The target is a plasmid stabilization system protein from Myxococcaceae.

Target sequence: MSPVHLHPDALQEAQTTVEWYEDKREGLGIEFLAELRRSVEAISANPRVAPLWPGAQAKAAGIHRFHMERFPFVLPYVVVGEQVTLLAIAHERRRPMYWQRRALAASHH

Starting nanobody, numbered sequentially along the chain: EVQLVESGGGLVQTGDSLRLSCAASGSDISSKIMAWFRQAPGKQRELVARVLSSGRTIYADFAKVRFTISRDTAKQTVYLQMSSLRPEDTAVYYCAVQSPLYDYWGQGTQVTVSS

The two are predicted to dock like this:
Amino acid sequence: MSPVHLHPDALQEAQTTVEWYEDKREGLGIEFLAELRRSVEAISANPRVAPLWPGAQAKAAGIHRFHMERFPFVLPYVVVGEQVTLLAIAHERRRPMYWQRRALAASHH
Amino acid sequence: EVQLVESGGGLVQTGDSLRLSCAASGSDISSKIMAWFRQAPGKQRELVARVLSSGRTIYADFAKVRFTISRDTAKQTVYLQMSSLRPEDTAVYYCAVQSPLYDYWGQGTQVTVSS
């Protein structure tokens, strides 16, 4: 299993999303968190199986894309050596690749 | 990396109050999701109360009136104030940090409520 780290902004996004769903329905944020953890576990087990993010620049940067099942979020991540860095917990309706600069910080680790 | 140590459990009578404490070390808890869970013999661990990073609190139905979760960031401690205790509250009570990647648990503290 590859170690998985969250970019600090992805960590903040996860916490904010949990609180947003809890405001909608008690317990829903915890369901989101449970699926996020299952997604991270799947990524950790096979980090290079998920498709690369579309676009020549993102593919050259080695950015993978993992879709959550129940929740409308995508998880862009990079693999450097054996380490996985999760760049964002990105709602599918947000501006595409708003997290792109985070990939530069991850590659220097 | 975070370590959690619960205290304040013990043997009490029906109707008593009890305050549980959870001392945290190794990480700052001010912006973390903190929770109390309990587990009675032969039962699954169940949520008692949760405090979100915003300070919003969430309670299980059985706890909504009788229990209060709070956080003291200066002491790095989370409390569970329990009142009007009943025999069915008898359980091991666990403190937890619920992070995006997984939970960290304390060792638990026994609460026993006699009739």

All structures and outcomes described here are model predictions, and none comes from an experiment.

Trial 1 applies L52Y+S99D+D103Y to the starting design, the first reference. The binder's L52, in CDR2, rests against target E19 and E22. In CDR3, S99 makes a backbone hydrogen bond to target R37, and D103 forms a salt bridge with the same arginine. The result is a predicted loss. The model cannot place this variant reliably; removing the salt bridge is a plausible cause, but the edits cannot be separated.

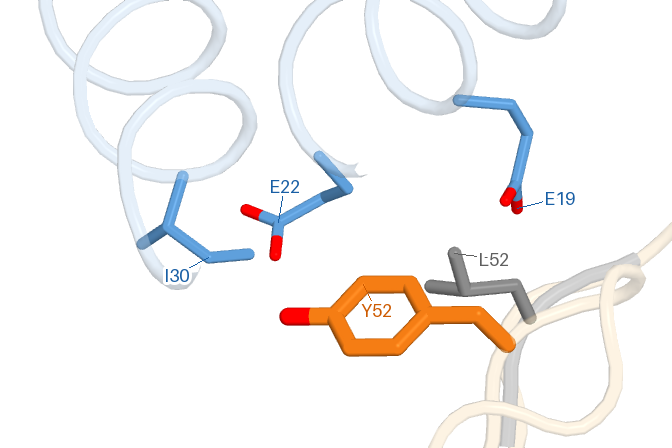
L52Y near target E19, E22 and I30, with the old side chain gray, the new one orange and target residues blue. Throughout, dashed lines are the polar contacts of just the one model drawn; some don't hold up in repeat predictions, and the text doesn't count them.

Trial 2 tests S99T alone, at the serine whose backbone bonds to target R37. The score is essentially unchanged, so the reference stays. Threonine keeps the bond, which needs no particular side chain, although binder L52 loses contact with target E22.

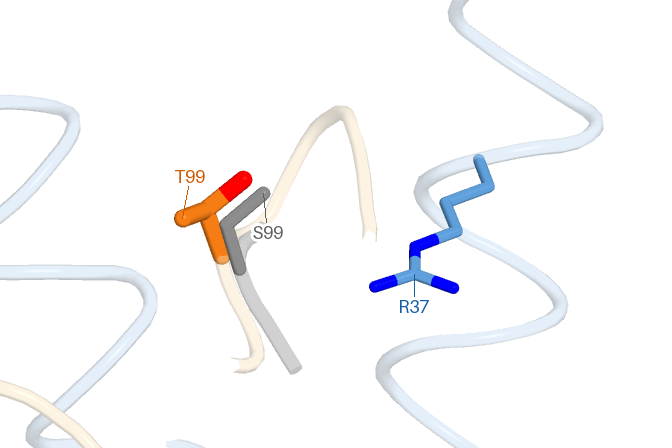
S99T beside target R37.

Trial 3, S99M+D103K, changes the same serine and the aspartate paired with target R37. This variant is expected to be a weaker binder. No dependable pose emerges. Lysine would bring a positive charge near the arginine, though the larger methionine may also contribute.

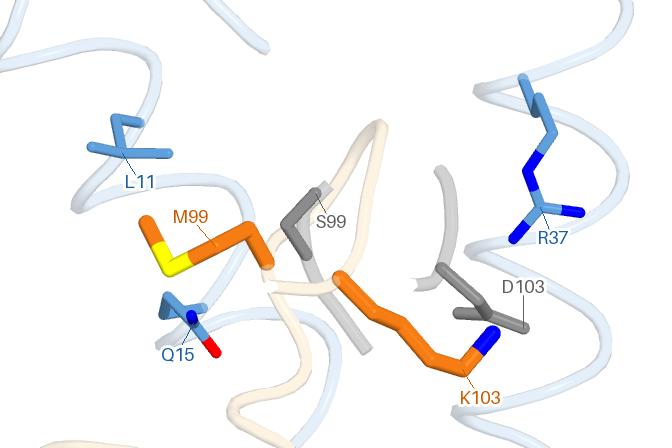
S99M+D103K with target L11, Q15 and R37.

Trial 4 is I33M, in CDR1, where the isoleucine only grazes target V18. The edit is expected to enhance affinity, and the variant becomes the reference. Methionine instead brushes the target's L33. Its longer, flexible side chain may fit this hydrophobic surface better, but so faint a contact explains little.

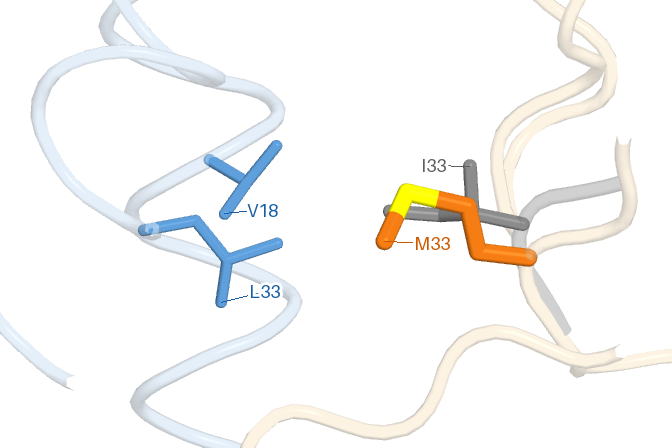
I33M with target V18 and L33.

Trial 5 combines S53K+L101I. The binder's S53 hydrogen-bonds to target E19 through both backbone and side chain, while L101 lies against target V4, L6 and V40. The pair is inferior by the score, and its pose is uncertain. Lysine might crowd the glutamate, or isoleucine's branch near the backbone might fit the hydrophobic patch poorly.

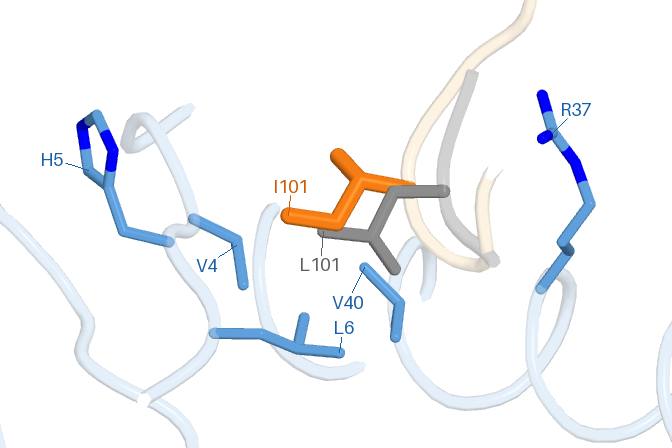
L101I among target V4, H5, L6, R37 and V40.

Trial 6 makes the single edit D103Q at the salt bridge with target R37. A large predicted loss follows. The model finds no convincing binding arrangement. Glutamine can form hydrogen bonds but is neutral, which suggests that polarity cannot stand in for the negative charge.

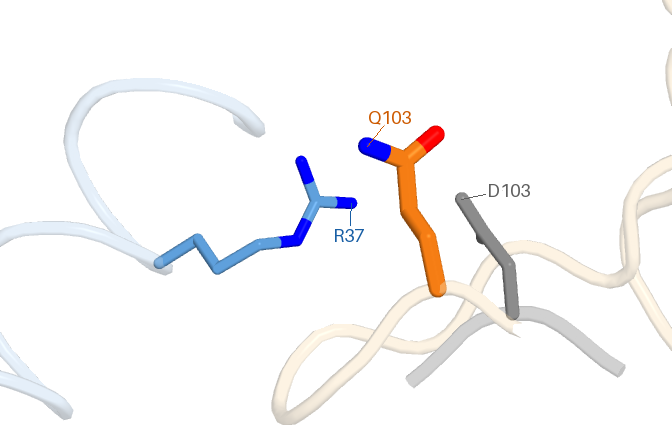
D103Q beside target R37.

Trial 7, D103A, replaces the same partner of target R37 with a small side chain. It is expected to reduce affinity sharply, and again no pose is trustworthy. Alanine is unlikely to clash, so the missing carboxylate is the simplest explanation for both this result and the glutamine one.

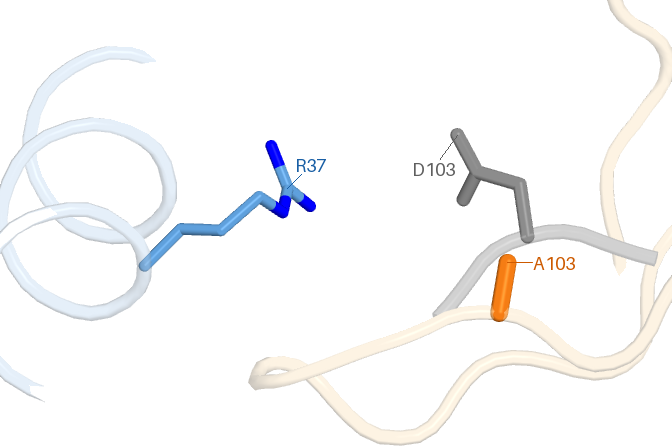
D103A beside target R37.

Trial 8 is Y59V+D103A, changing that aspartate along with a CDR2 tyrosine that lightly contacts target E26. The variant is far inferior by the score. Its placement is unresolved, and since D103A alone does comparable damage, we learn little about position 59.

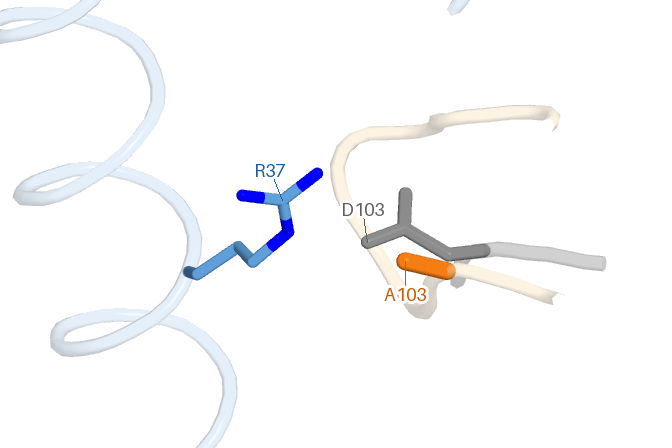
D103A with target R37.

Trial 9 makes M33I+L52G+P100I. The binder's M33 brushes target L33, and L52 leans on target E19 and E22. P100, in CDR3, nestles against target L6, L11 and A14, with a backbone hydrogen bond to R37. Together the edits are expected to reduce affinity. I100 keeps proline's contacts and adds target Q15 and L33, but G52 has no lasting contact, I33 returns to grazing target V18, and binder S54 loses its backbone bond to target E19. Undoing I33M and loosening CDR2 may outweigh any benefit at position 100.

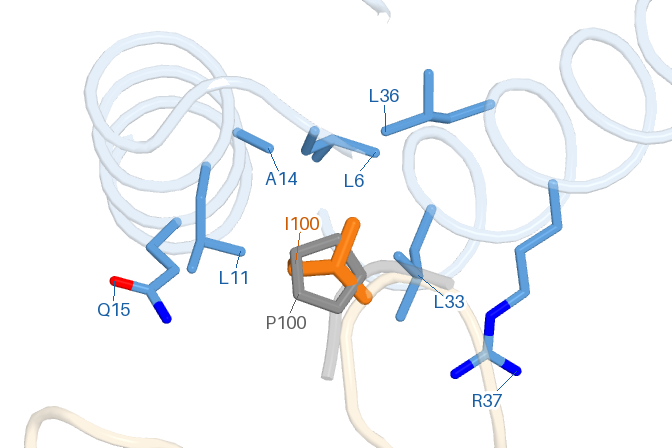
P100I among target L6, L11, A14, Q15, L33, L36 and R37.

Trial 10 is R56K+S99D+L101V. In CDR2, R56 lies along target E22 and forms a salt bridge with D23. The binder's S99 bonds to target R37, and L101 covers target V4, L6 and V40. We expect a much weaker binder from this combination. It has no reliable pose; valine may underfill the hydrophobic patch, or aspartate may be unsuitable at position 99, but neither is tested alone.

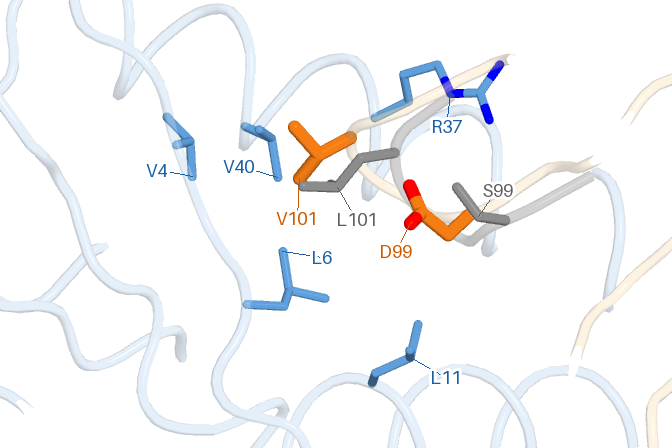
L101V+S99D with target V4, L6, L11, R37 and V40.

Trial 11, R56S, isolates the arginine that meets target E22 and D23. The score is about level, and the reference is retained. Serine makes no persistent contact. Meanwhile, binder Y102 gains a backbone hydrogen bond to target R37, and L101 leaves target V4. Unlike the salt bridge at D103, this one appears dispensable, perhaps because the new bond compensates.

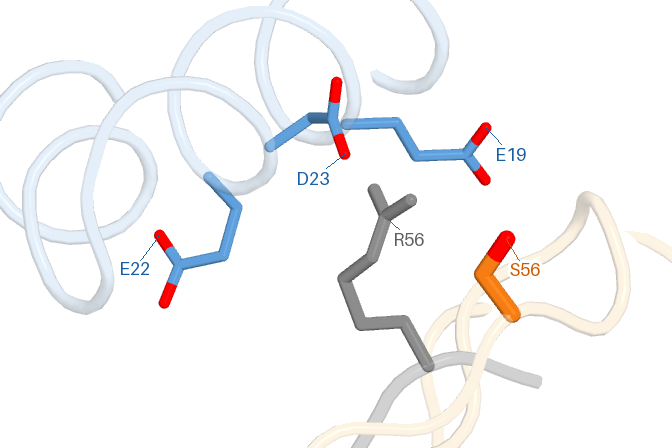
R56S near target E19, E22 and D23.

Trial 12 pairs K32L+S99T. The binder's K32, in CDR1, has no stable contact, and S99 bonds through its backbone to target R37. This is a predicted gain, and both edits enter the reference. L32 lightly meets target Q15 and T99 keeps the bond, while binder L101 loses target V4. Because S99T was neutral on the earlier reference, K32L is the likelier contributor. An uncharged side chain may sit more comfortably at the interface's edge, though the contacts offer little evidence.

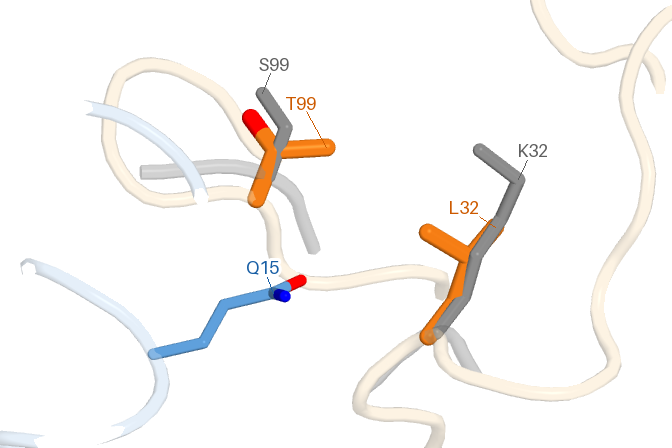
S99T+K32L with target Q15.

Trial 13 introduces R56L+Y59F+Y102H. The binder's R56 now hydrogen-bonds to the backbone of target E22 while pairing with D23. Y59 skims target E26, and Y102, in CDR3, skims target R37. By the score, the variant is inferior. F59 and H102 keep those light contacts, but L56 only grazes target E22. Binder L52 and I58 lose contact with target E22 and E26 respectively, and S53 loses its backbone bond to target E19. Since serine was tolerated at position 56, the lost salt bridge seems an insufficient reason; a wider disturbance of CDR2 is possible.

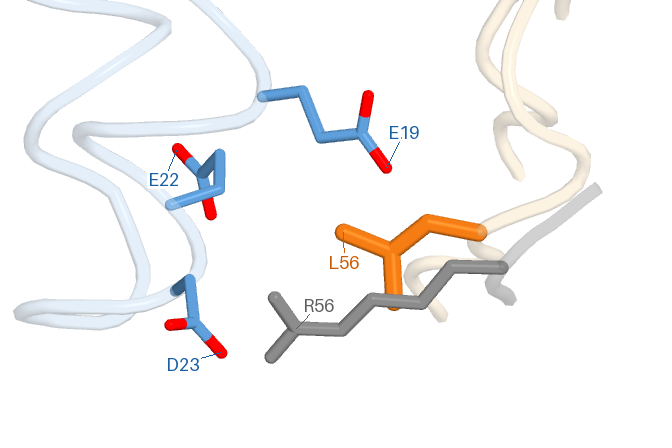
R56L near target E19, E22 and D23.

Trial 14 is S31N+S53A+Y102R. The binder's S31, in CDR1, faintly contacts target Q15, S53 hydrogen-bonds to target E19, and Y102 brushes target R37. The variant is superior by the score and becomes the reference. N31 makes a backbone hydrogen bond with target Q15. A53 rests against that glutamine and keeps the backbone bond to E19, while R102 remains marginal. Binder P100 gains target L33 and L36 but loses its bond to R37, L101 trades target V40 for V4, and L52 leaves target E22. Closer engagement of Q15 and a reseated CDR3 may explain the gain, which belongs to the edits as a group.

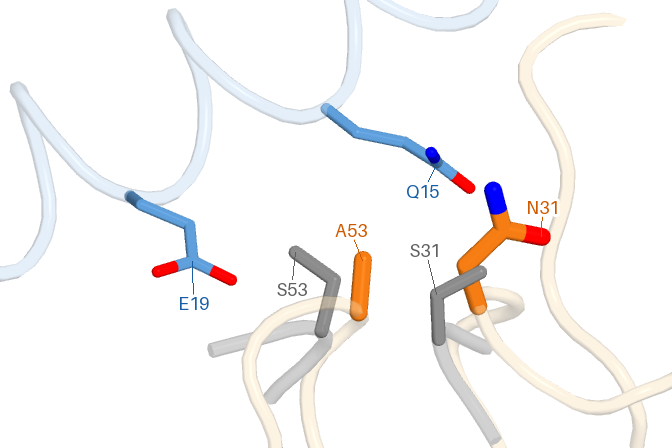
S53A+S31N with target Q15 and E19.

Trial 15 makes L32I+R102Y. The binder's L32 grazes target L11 and Q15, and R102 grazes target R37. The outcome is a predicted loss. I32 retains only the touch on Q15, and Y102 stays marginal. Binder P100 regains its bond to target R37 and L101 regains target V40, but P100 withdraws from target L33 and L36. This hints that burying the proline matters more than those recovered contacts.

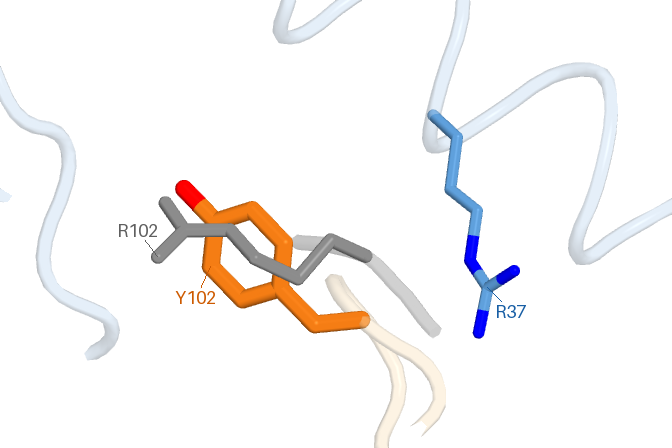
R102Y beside target R37.

Trial 16 is A53V+L101M. The binder's A53 sits against target Q15 with a backbone bond to E19, and L101 covers target V4 and L6. These edits are expected to reduce affinity greatly. V53 keeps the bond but loses Q15, while M101 additionally reaches V40. Binder L52 and R56 gain contacts with target E22, and P100 recovers its bond to target R37 but loses L36. Valine may be too bulky beside the helix, yet the contacts do not account for so large a drop.

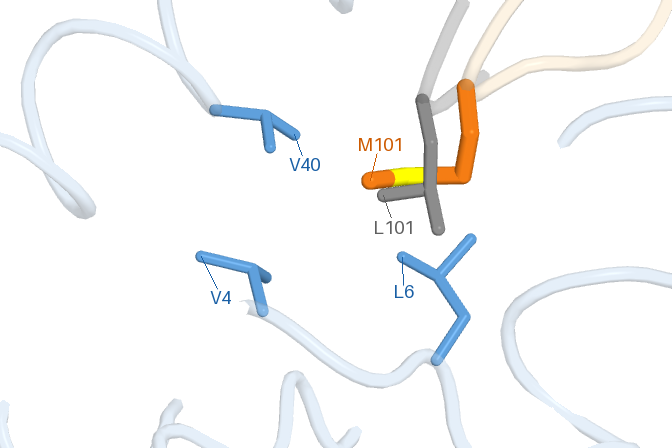
L101M with target V4, L6 and V40.

The best design is the reference from trial 14, carrying S31N+K32L+I33M+S53A+S99T+Y102R. It is expected to be a much stronger binder than the start, with moderate confidence in its modelled interface.

Final sequence: EVQLVESGGGLVQTGDSLRLSCAASGSDISNLMMAWFRQAPGKQRELVARVLASGRTIYADFAKVRFTISRDTAKQTVYLQMSSLRPEDTAVYYCAVQTPLRDYWGQGTQVTVSS

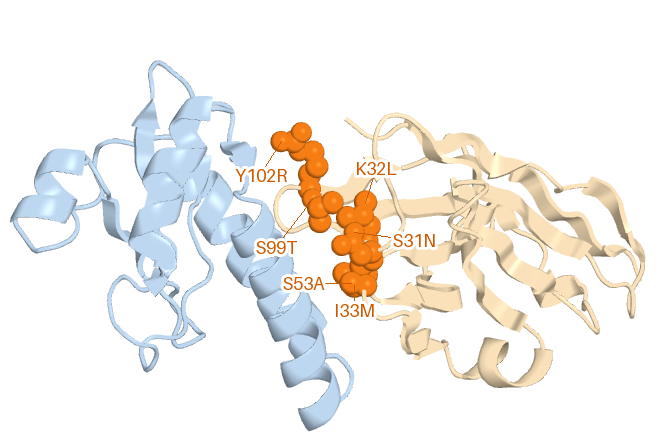
The final complex, with the target pale blue, the binder pale orange and side chains that differ from the start as orange spheres.

Above all, the predictions favor a negative charge at binder position 103, opposite target R37: every replacement tried for that aspartate comes with a predicted loss. Nearby, they favor hydrophobic coverage, with binder P100 against target L6, L11, L33 and L36, and L101 against target V4 and L6. Substitutes at these two positions appear only in losing combinations, so their individual costs remain unknown. Serine or threonine at position 99 supports a backbone bond to target R37.

Along the target's helix at Q15 and E19, the favored binder has N31 and a small A53 meeting the glutamine, with L52, A53 and S54 holding the glutamate. Leucine at binder position 32 and methionine at 33 are preferred, the latter joining R50 against target I30 in the final model. The salt bridge from binder R56 to target D23 appears optional. The predictions argue against neutralizing D103 and, more tentatively, against enlarging position 53 or pulling P100 away from the target's leucines, even when contacts are gained elsewhere.